Q: The target is an RHS domain-containing protein from Enterobacterales, possibly a single domain of it: YRYDGEHRLTEVISQPRDRNKPQTQVSFRYDPLGRRISKTRRQVLGGQPTGKPVTTRFVWEGFRLLQEVHGDVPLTYVYSDHDSYDPLARIDGVDDPEIFWFHCQPNGTPERMTDIEGQVRWEGVNSAWGKLLRESETQVSGYSQNLRMQ

The starting design is a 94-residue minibinder: HHKLEKEAERLMMNFRRRFNRMSDEILDAFMEFVDDDELAEKLEEMLDMMQIFAMSQLMKPLENGNLEAMRRIMRNYMNQLEEMMRELERLMRR

A model of the two together, with the target as the first chain:
Amino acid sequence: YRYDGEHRLTEVISQPRDRNKPQTQVSFRYDPLGRRISKTRRQVLGGQPTGKPVTTRFVWEGFRLLQEVHGDVPLTYVYSDHDSYDPLARIDGVDDPEIFWFHCQPNGTPERMTDIEGQVRWEGVNSAWGKLLRESETQVSGYSQNLRMQ
Amino acid sequence: HHKLEKEAERLMMNFRRRFNRMSDEILDAFMEFVDDDELAEKLEEMLDMMQIFAMSQLMKPLENGNLEAMRRIMRNYMNQLEEMMRELERLMRR
Repeated sequence: YRYDGEHRLTEVISQPRDRNKPQTQVSFRYDPLGRRISKTRRQVLGGQPTGKPVTTRFVWEGFRLLQEVHGDVPLTYVYSDHDSYDPLARIDGVDDPEIFWFHCQPNGTPERMTDIEGQVRWEGVNSAWGKLLRESETQVSGYSQNLRMQ
Repeated sequence: HHKLEKEAERLMMNFRRRFNRMSDEILDAFMEFVDDDELAEKLEEMLDMMQIFAMSQLMKPLENGNLEAMRRIMRNYMNQLEEMMRELERLMRR
């Protein structure tokens, strides 16, 4: 059985508008199969790392993601069958776990993820992305919210 | 069978490279536009979920050697990422 020791590093860094604010650097490692095996987030100020990096590890079985481990907090994916690639649930944490249910289309495409009370945590890529863009516009355009500043 | 399996694996590897590159580009552009770690983490989670779902959908056609189904699913995901980038670029330009 061949080892897969080759890893590719990809790096993304923020450009804050305030030059005195730290930049956020996110780096990714991938195995030879293209599976993401880690993600490391750190702050950088003046070209120097500040604070502790936070690393998320990804645990795979074949092409089925079993866990994301955020520091010491695992997010565990539960599938409907031993041989299934259709996610059923995600369990966040260990001692006081939070449970989320996947709701999938007939073809297996996840549509929603809800908590145990039925509240939507994630509502599909298009809806989540649209919401994220609106929130981002509000954060960036703070002075726009003060339209009566004349 | 052997040749078909190798071609399917090659297709998968090429897709993952393209997905990862576009995913990283979207995150980079977003973090340039928005200086907010919470929003960036939400985007990272969304992109991670997309990758999980893409692998989930691709596994049955991969096991069956159905290259046409694989290409269709891959194209759909790449189109979705491209649309996300276009929407972000529109917002960044006003």

Where do they meet?

A: The binder's first two helices lie across the target's strands and loops, from around Val12 and Phe28 to Phe63 and Pro110. Its second and third helices also meet a helical stretch around the target's Trp129. All structures and binding effects here are computed, not measured. Each mutant is built on the best design so far, called the reference, and compared with it.

Q: Is Phe53Arg/Ser56Ala in the binder's second helix deleterious to binding?

A: Yes, it is predicted to be. In the reference, Phe53 rests against the target's Phe102, Pro110 and Trp122, and Ser56 hydrogen-bonds to the backbone of the target's Tyr85. The mutant cannot be placed reliably, so its contacts are unknown. Burying a charge or losing the hydroxyl could be costly, but the two effects cannot be separated.

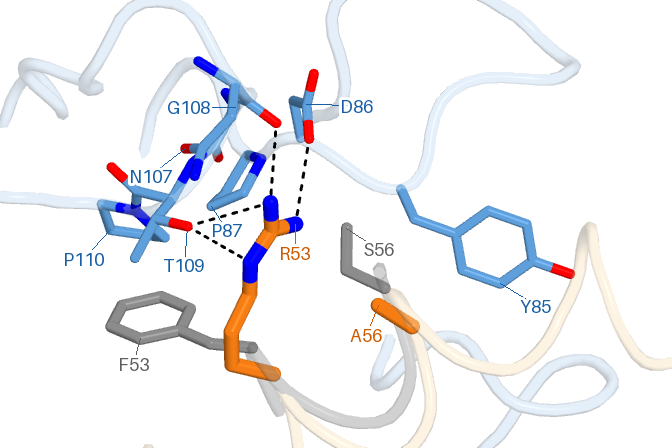
Phe53Arg/Ser56Ala near the target's Tyr85, Thr109 and Pro110, with old side chains gray, new ones orange and target residues blue. Throughout, dashed lines are the polar contacts of just the one model drawn; some don't hold up in repeat predictions, and the text doesn't count them.

Q: Would Asp28Glu, in the first helix, be a stronger or a weaker candidate?

A: Neither; it is modelled as equivalent. Asp28 touches the target's Val12, and the longer glutamate also reaches Tyr1, to no apparent benefit. Asp28 stays.

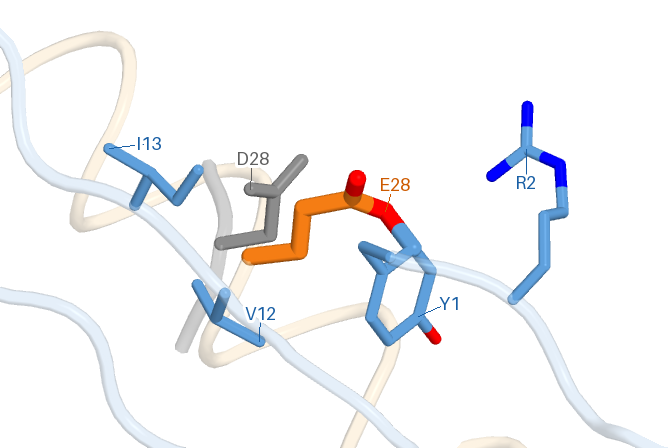
Asp28Glu beside the target's Tyr1 and Val12.

Q: Is Leu62Trp, in the second helix, a stronger binder than the reference?

A: No, the prediction is about the same. Either side chain leans on the target's Phe63. The binder's Met55 gains contact with that ring, while its Asp35 loses the target's Pro16 and a salt bridge to Lys21. Extra bulk seems to buy little, and Leu62 remains.

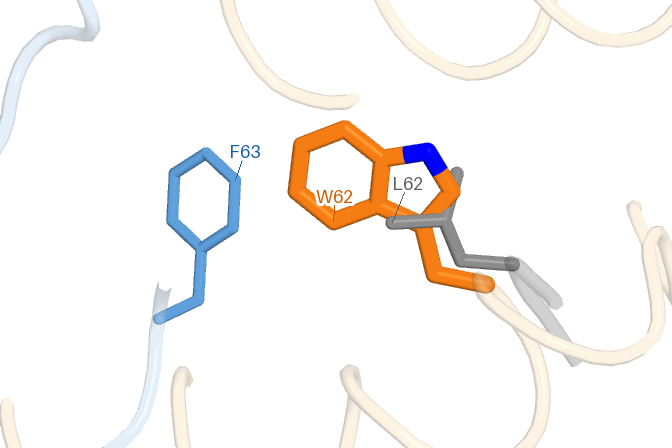
Leu62Trp beside the target's Phe63.

Q: Does Phe30Asp/Ile52Leu harm binding?

A: Yes, according to the prediction. Phe30, in the first helix, covers the target's Leu132 and Ser136, while Ile52, in the second, meets its Leu65 and Tyr77. No dependable arrangement emerges for the mutant. Putting a carboxylate against a leucine looks the harsher change, but neither mutation is tested alone.

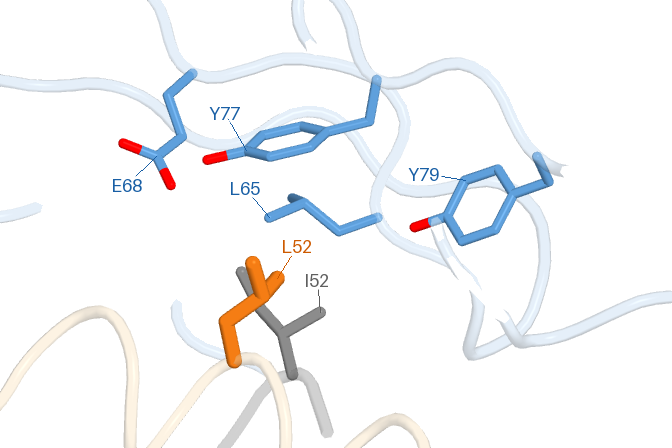
Ile52Leu near the target's Leu65, Tyr77 and Tyr79.

Q: Would Glu44Leu, in the second helix, make a stronger or a weaker candidate?

A: Weaker, the modelling suggests. Glu44 forms salt bridges with the target's Lys39 and Arg41, which leucine cannot do. The mutant's position on the target is uncertain, but leaving those positive charges without this partner is a plausible cause.

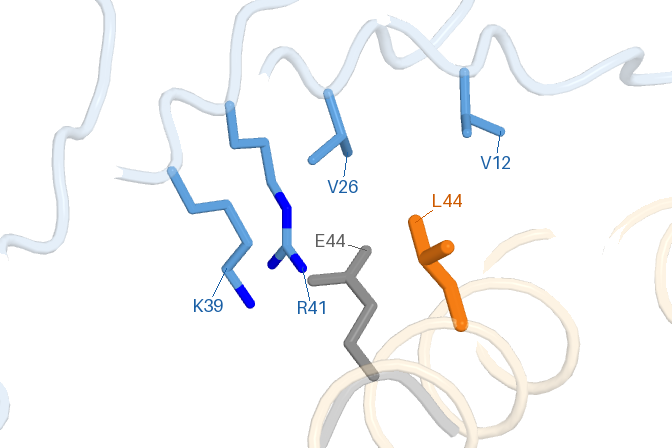
Glu44Leu near the target's Lys39 and Arg41.

Q: Does Asp24Glu, in the first helix, bind more strongly than the reference?

A: Yes, it is predicted to. Asp24 touches the target's Phe28 and pairs with its Arg36. Glutamate gives up that salt bridge but hydrogen-bonds to the target's Thr10 and Tyr30, lying against both as well as Phe28. One more methylene apparently brings the two hydroxyls within reach. This becomes the reference.

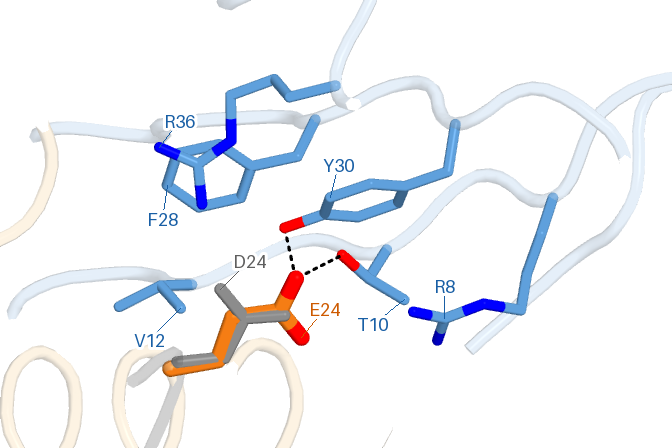
Asp24Glu among the target's Thr10, Phe28, Tyr30 and Arg36.

Q: Is Met46Glu, in the second helix, deleterious?

A: Yes, computed binding is weaker. Met46 nestles against the target's Val125, Ala128 and Trp129. Glutamate keeps only Ala128 of these, adding a hydrogen bond to Trp122. The binder's Asp37 and Ser56 also lose hydrogen bonds. One new polar contact probably cannot repay placing a charge on this nonpolar patch, so Met46 stays.

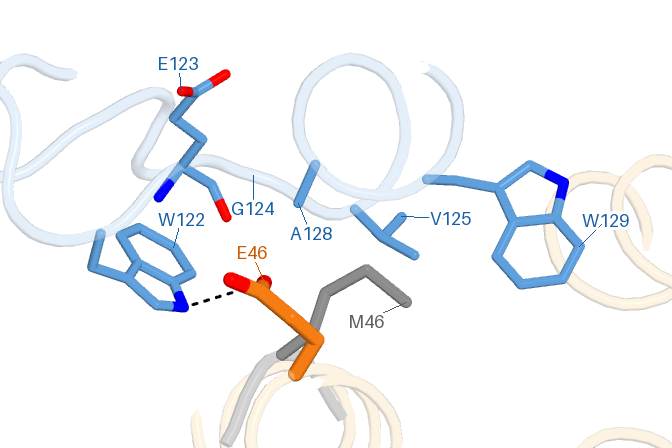
Met46Glu near the target's Trp122, Val125, Ala128 and Trp129.

Q: Would Glu32Asn/Glu87Asp be a stronger or a weaker candidate?

A: Stronger, by prediction. In the first helix, Glu32 only grazes the target's Gln15, whereas asparagine hydrogen-bonds to its backbone. In the third, Asp87 keeps the glutamate's hydrogen bond to the target's Trp129 and settles against that ring and Leu133. The binder's Asp48 and Ser56 also pick up the target's Phe58 and Tyr85, respectively. This comparison cannot divide the credit, and both mutations carry forward.

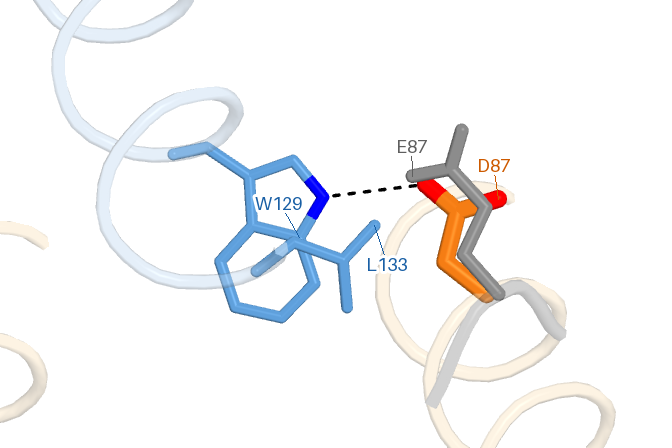
Glu87Asp beside the target's Trp129 and Leu133.

Q: Is Ile52Phe a stronger binder than the reference?

A: Yes, it is expected to be. In this reference, Ile52 reaches only the target's Leu65. Phenylalanine adds the target's Tyr77, Tyr79, Pro87 and Phe102, seemingly filling an aromatic hollow that isoleucine leaves partly empty. The binder's Asp36 loses a hydrogen bond to the target's Gln139, and some packing slips elsewhere, but Phe52 joins the reference.

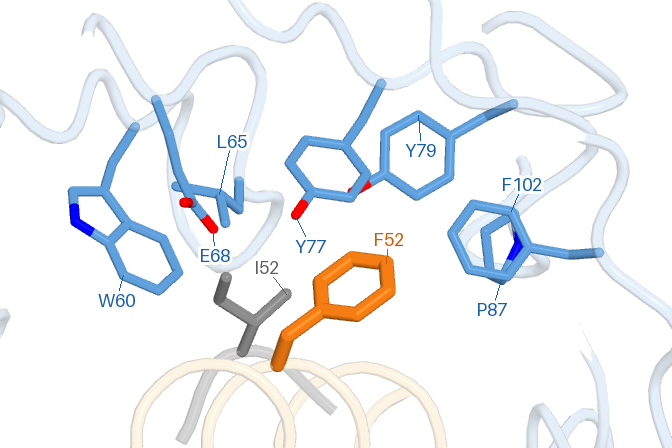
Ile52Phe among the target's Leu65, Tyr77, Tyr79, Pro87 and Phe102.

Q: Does Gln80Met, in the third helix, impair binding?

A: No, it is predicted to be neutral. Both side chains touch the target's Val125. Methionine forfeits a hydrogen bond to the target's Asn126, and the binder's Lys42 drifts off the target's Leu132. Neither contact appears decisive, and Gln80 is retained.

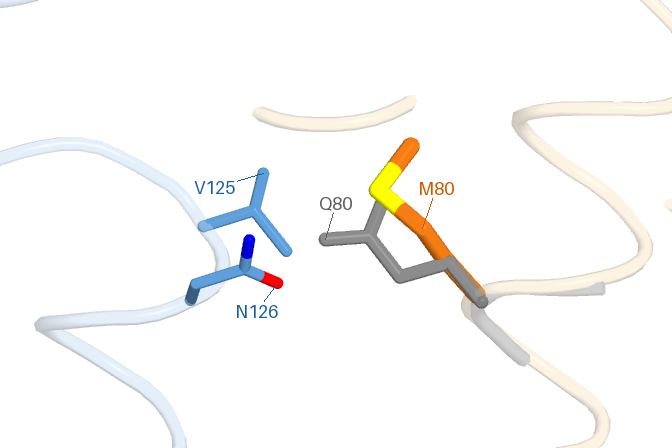
Gln80Met beside the target's Val125 and Asn126.

Q: Would Phe53Gln make a stronger or a weaker candidate?

A: Stronger, as modelled. Phe53 here contacts the target's Pro110, Trp122 and Val125. Glutamine trades Val125 for Thr109 and hydrogen-bonds to the backbone of Pro110. The binder's Phe52 and Ser56 also close in on that proline, although its Arg16 and Asp48 lose some packing. A neutral amide may suit this loop by satisfying an exposed backbone group, so the earlier Phe53Arg/Ser56Ala result need not mean that a ring is required. Gln53 is kept.

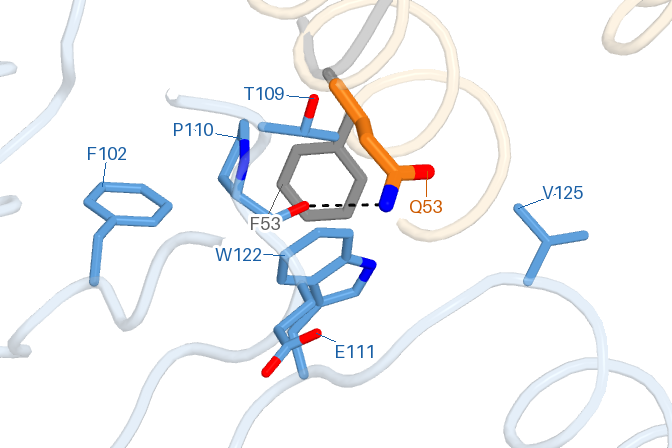
Phe53Gln near the target's Thr109, Pro110, Trp122 and Val125.

Q: Does Leu27Trp, in the first helix, bind more strongly than the reference?

A: No, predicted binding is far weaker. Leu27 sits on the target's Phe28, while tryptophan shifts to its Val12 and Val26. The binder's Met31 loses that Val26 contact, and its Arg16 loses a backbone hydrogen bond to the target's Leu33 and comes near the like-charged Arg35. The bulky indole probably disturbs the seating of the helix. Leu27 stays.

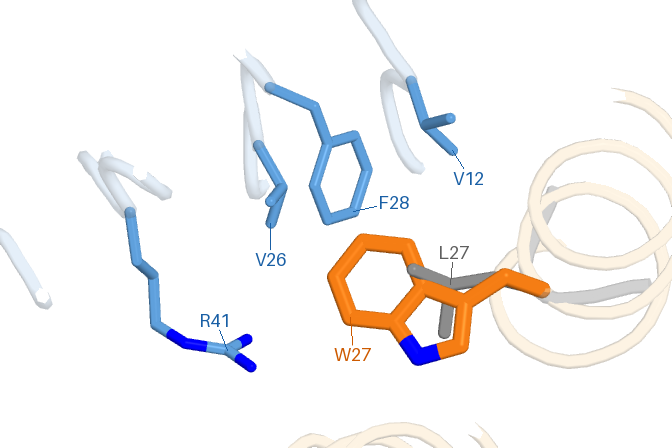
Leu27Trp near the target's Val12, Val26 and Phe28.

Q: Is Arg16Leu, in the same helix, deleterious?

A: No; it is predicted to be advantageous. Arg16 hydrogen-bonds to the backbone of the target's Leu33 and lies along Gly34 and Arg35. Leucine drops the bond, keeps the other two contacts and adds the target's Phe63, which the binder's Glu9 and Met55 now also touch. A few contacts fade elsewhere, but closer nonpolar packing and removing a positive charge beside Arg35 may outweigh that. Leu16 enters the reference.

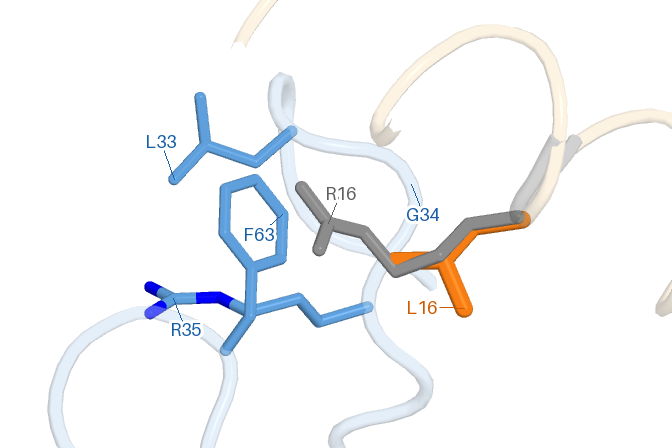
Arg16Leu near the target's Leu33, Gly34, Arg35 and Phe63.

Q: Would Glu41Gln, in the second helix, be a stronger or a weaker candidate?

A: Neither; the predictions are comparable. Both side chains rest against the target's Arg41, with no salt bridge from Glu41 in this reference. In the mutant, the binder's Asp37 pairs with that arginine. The charge at binder position 41 seems dispensable, but Glu41 stays.

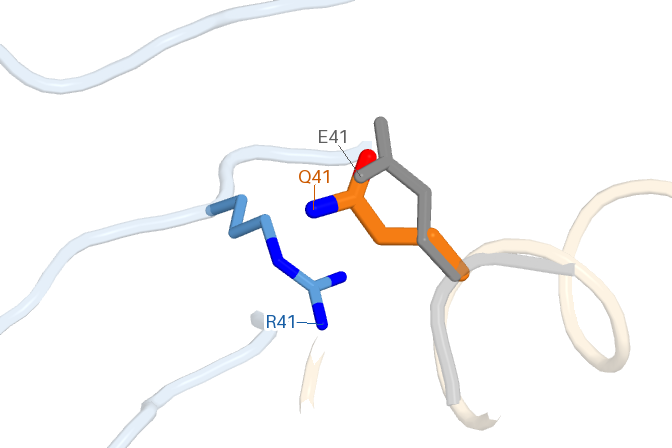
Glu41Gln beside the target's Arg41.

Q: Is the reversion Asp87Glu a stronger binder than the reference?

A: No, it is computed to be equivalent, so Asp87 remains. Either acid hydrogen-bonds to the target's Trp129 and touches that ring and Leu133. This hints that Glu32Asn drove the earlier paired gain, although the surrounding design has since changed.

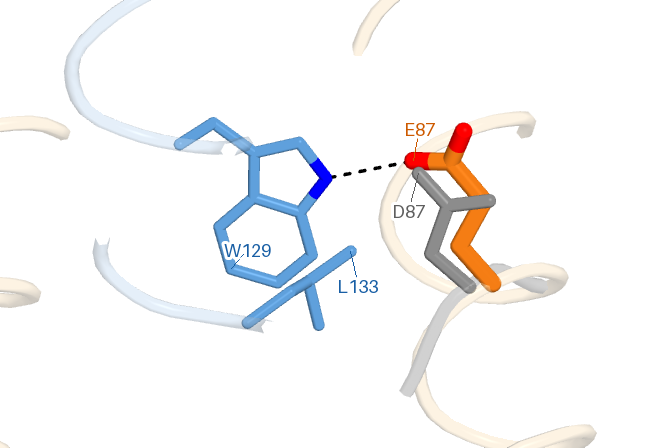
Asp87Glu beside the target's Trp129 and Leu133.

Q: Which design is best overall?

A: The one carrying Arg16Leu/Asp24Glu/Glu32Asn/Ile52Phe/Phe53Gln/Glu87Asp. It has a confidently modelled interface and is predicted to bind far better than the starting design: HHKLEKEAERLMMNFLRRFNRMSEEILDAFMNFVDDDELAEKLEEMLDMMQFQAMSQLMKPLENGNLEAMRRIMRNYMNQLEEMMRDLERLMRR

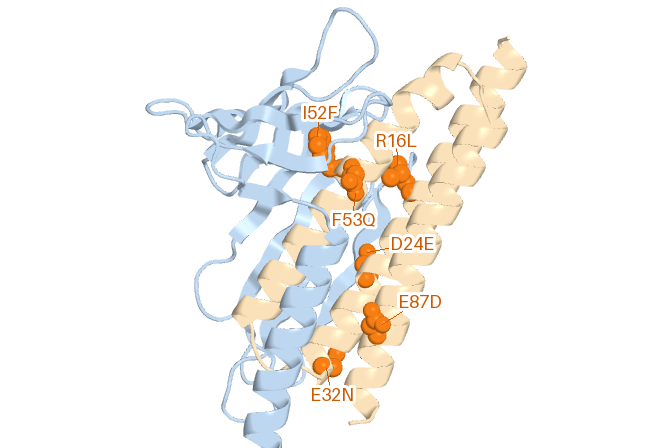
The whole final complex, with the target pale blue, the binder pale orange and side chains that differ from the start as orange spheres.

Q: What does this target want from a binder?

A: The predictions favor nonpolar side chains sized to their sites: binder Phe52 in the hollow around the target's Leu65 and Tyr77, Leu16 by its Phe63, Leu27 on its Phe28, and Met46 against its Val125 and Trp129.

They also favor well-placed polar groups: binder Glu24 reaching the target's Thr10 and Tyr30, Glu44 pairing with its Lys39 and Arg41, and amides facing its backbone from Gln53 and probably Asn32. Binder positions 28, 41, 62, 80 and 87 tolerate the alternatives tried.

The changes to avoid, on these predictions, are tryptophan at binder position 27, an acid at 46 and loss of the acid at 44. Arginine at 53 and aspartate at 30 are also suspect, though each appears only alongside another mutation.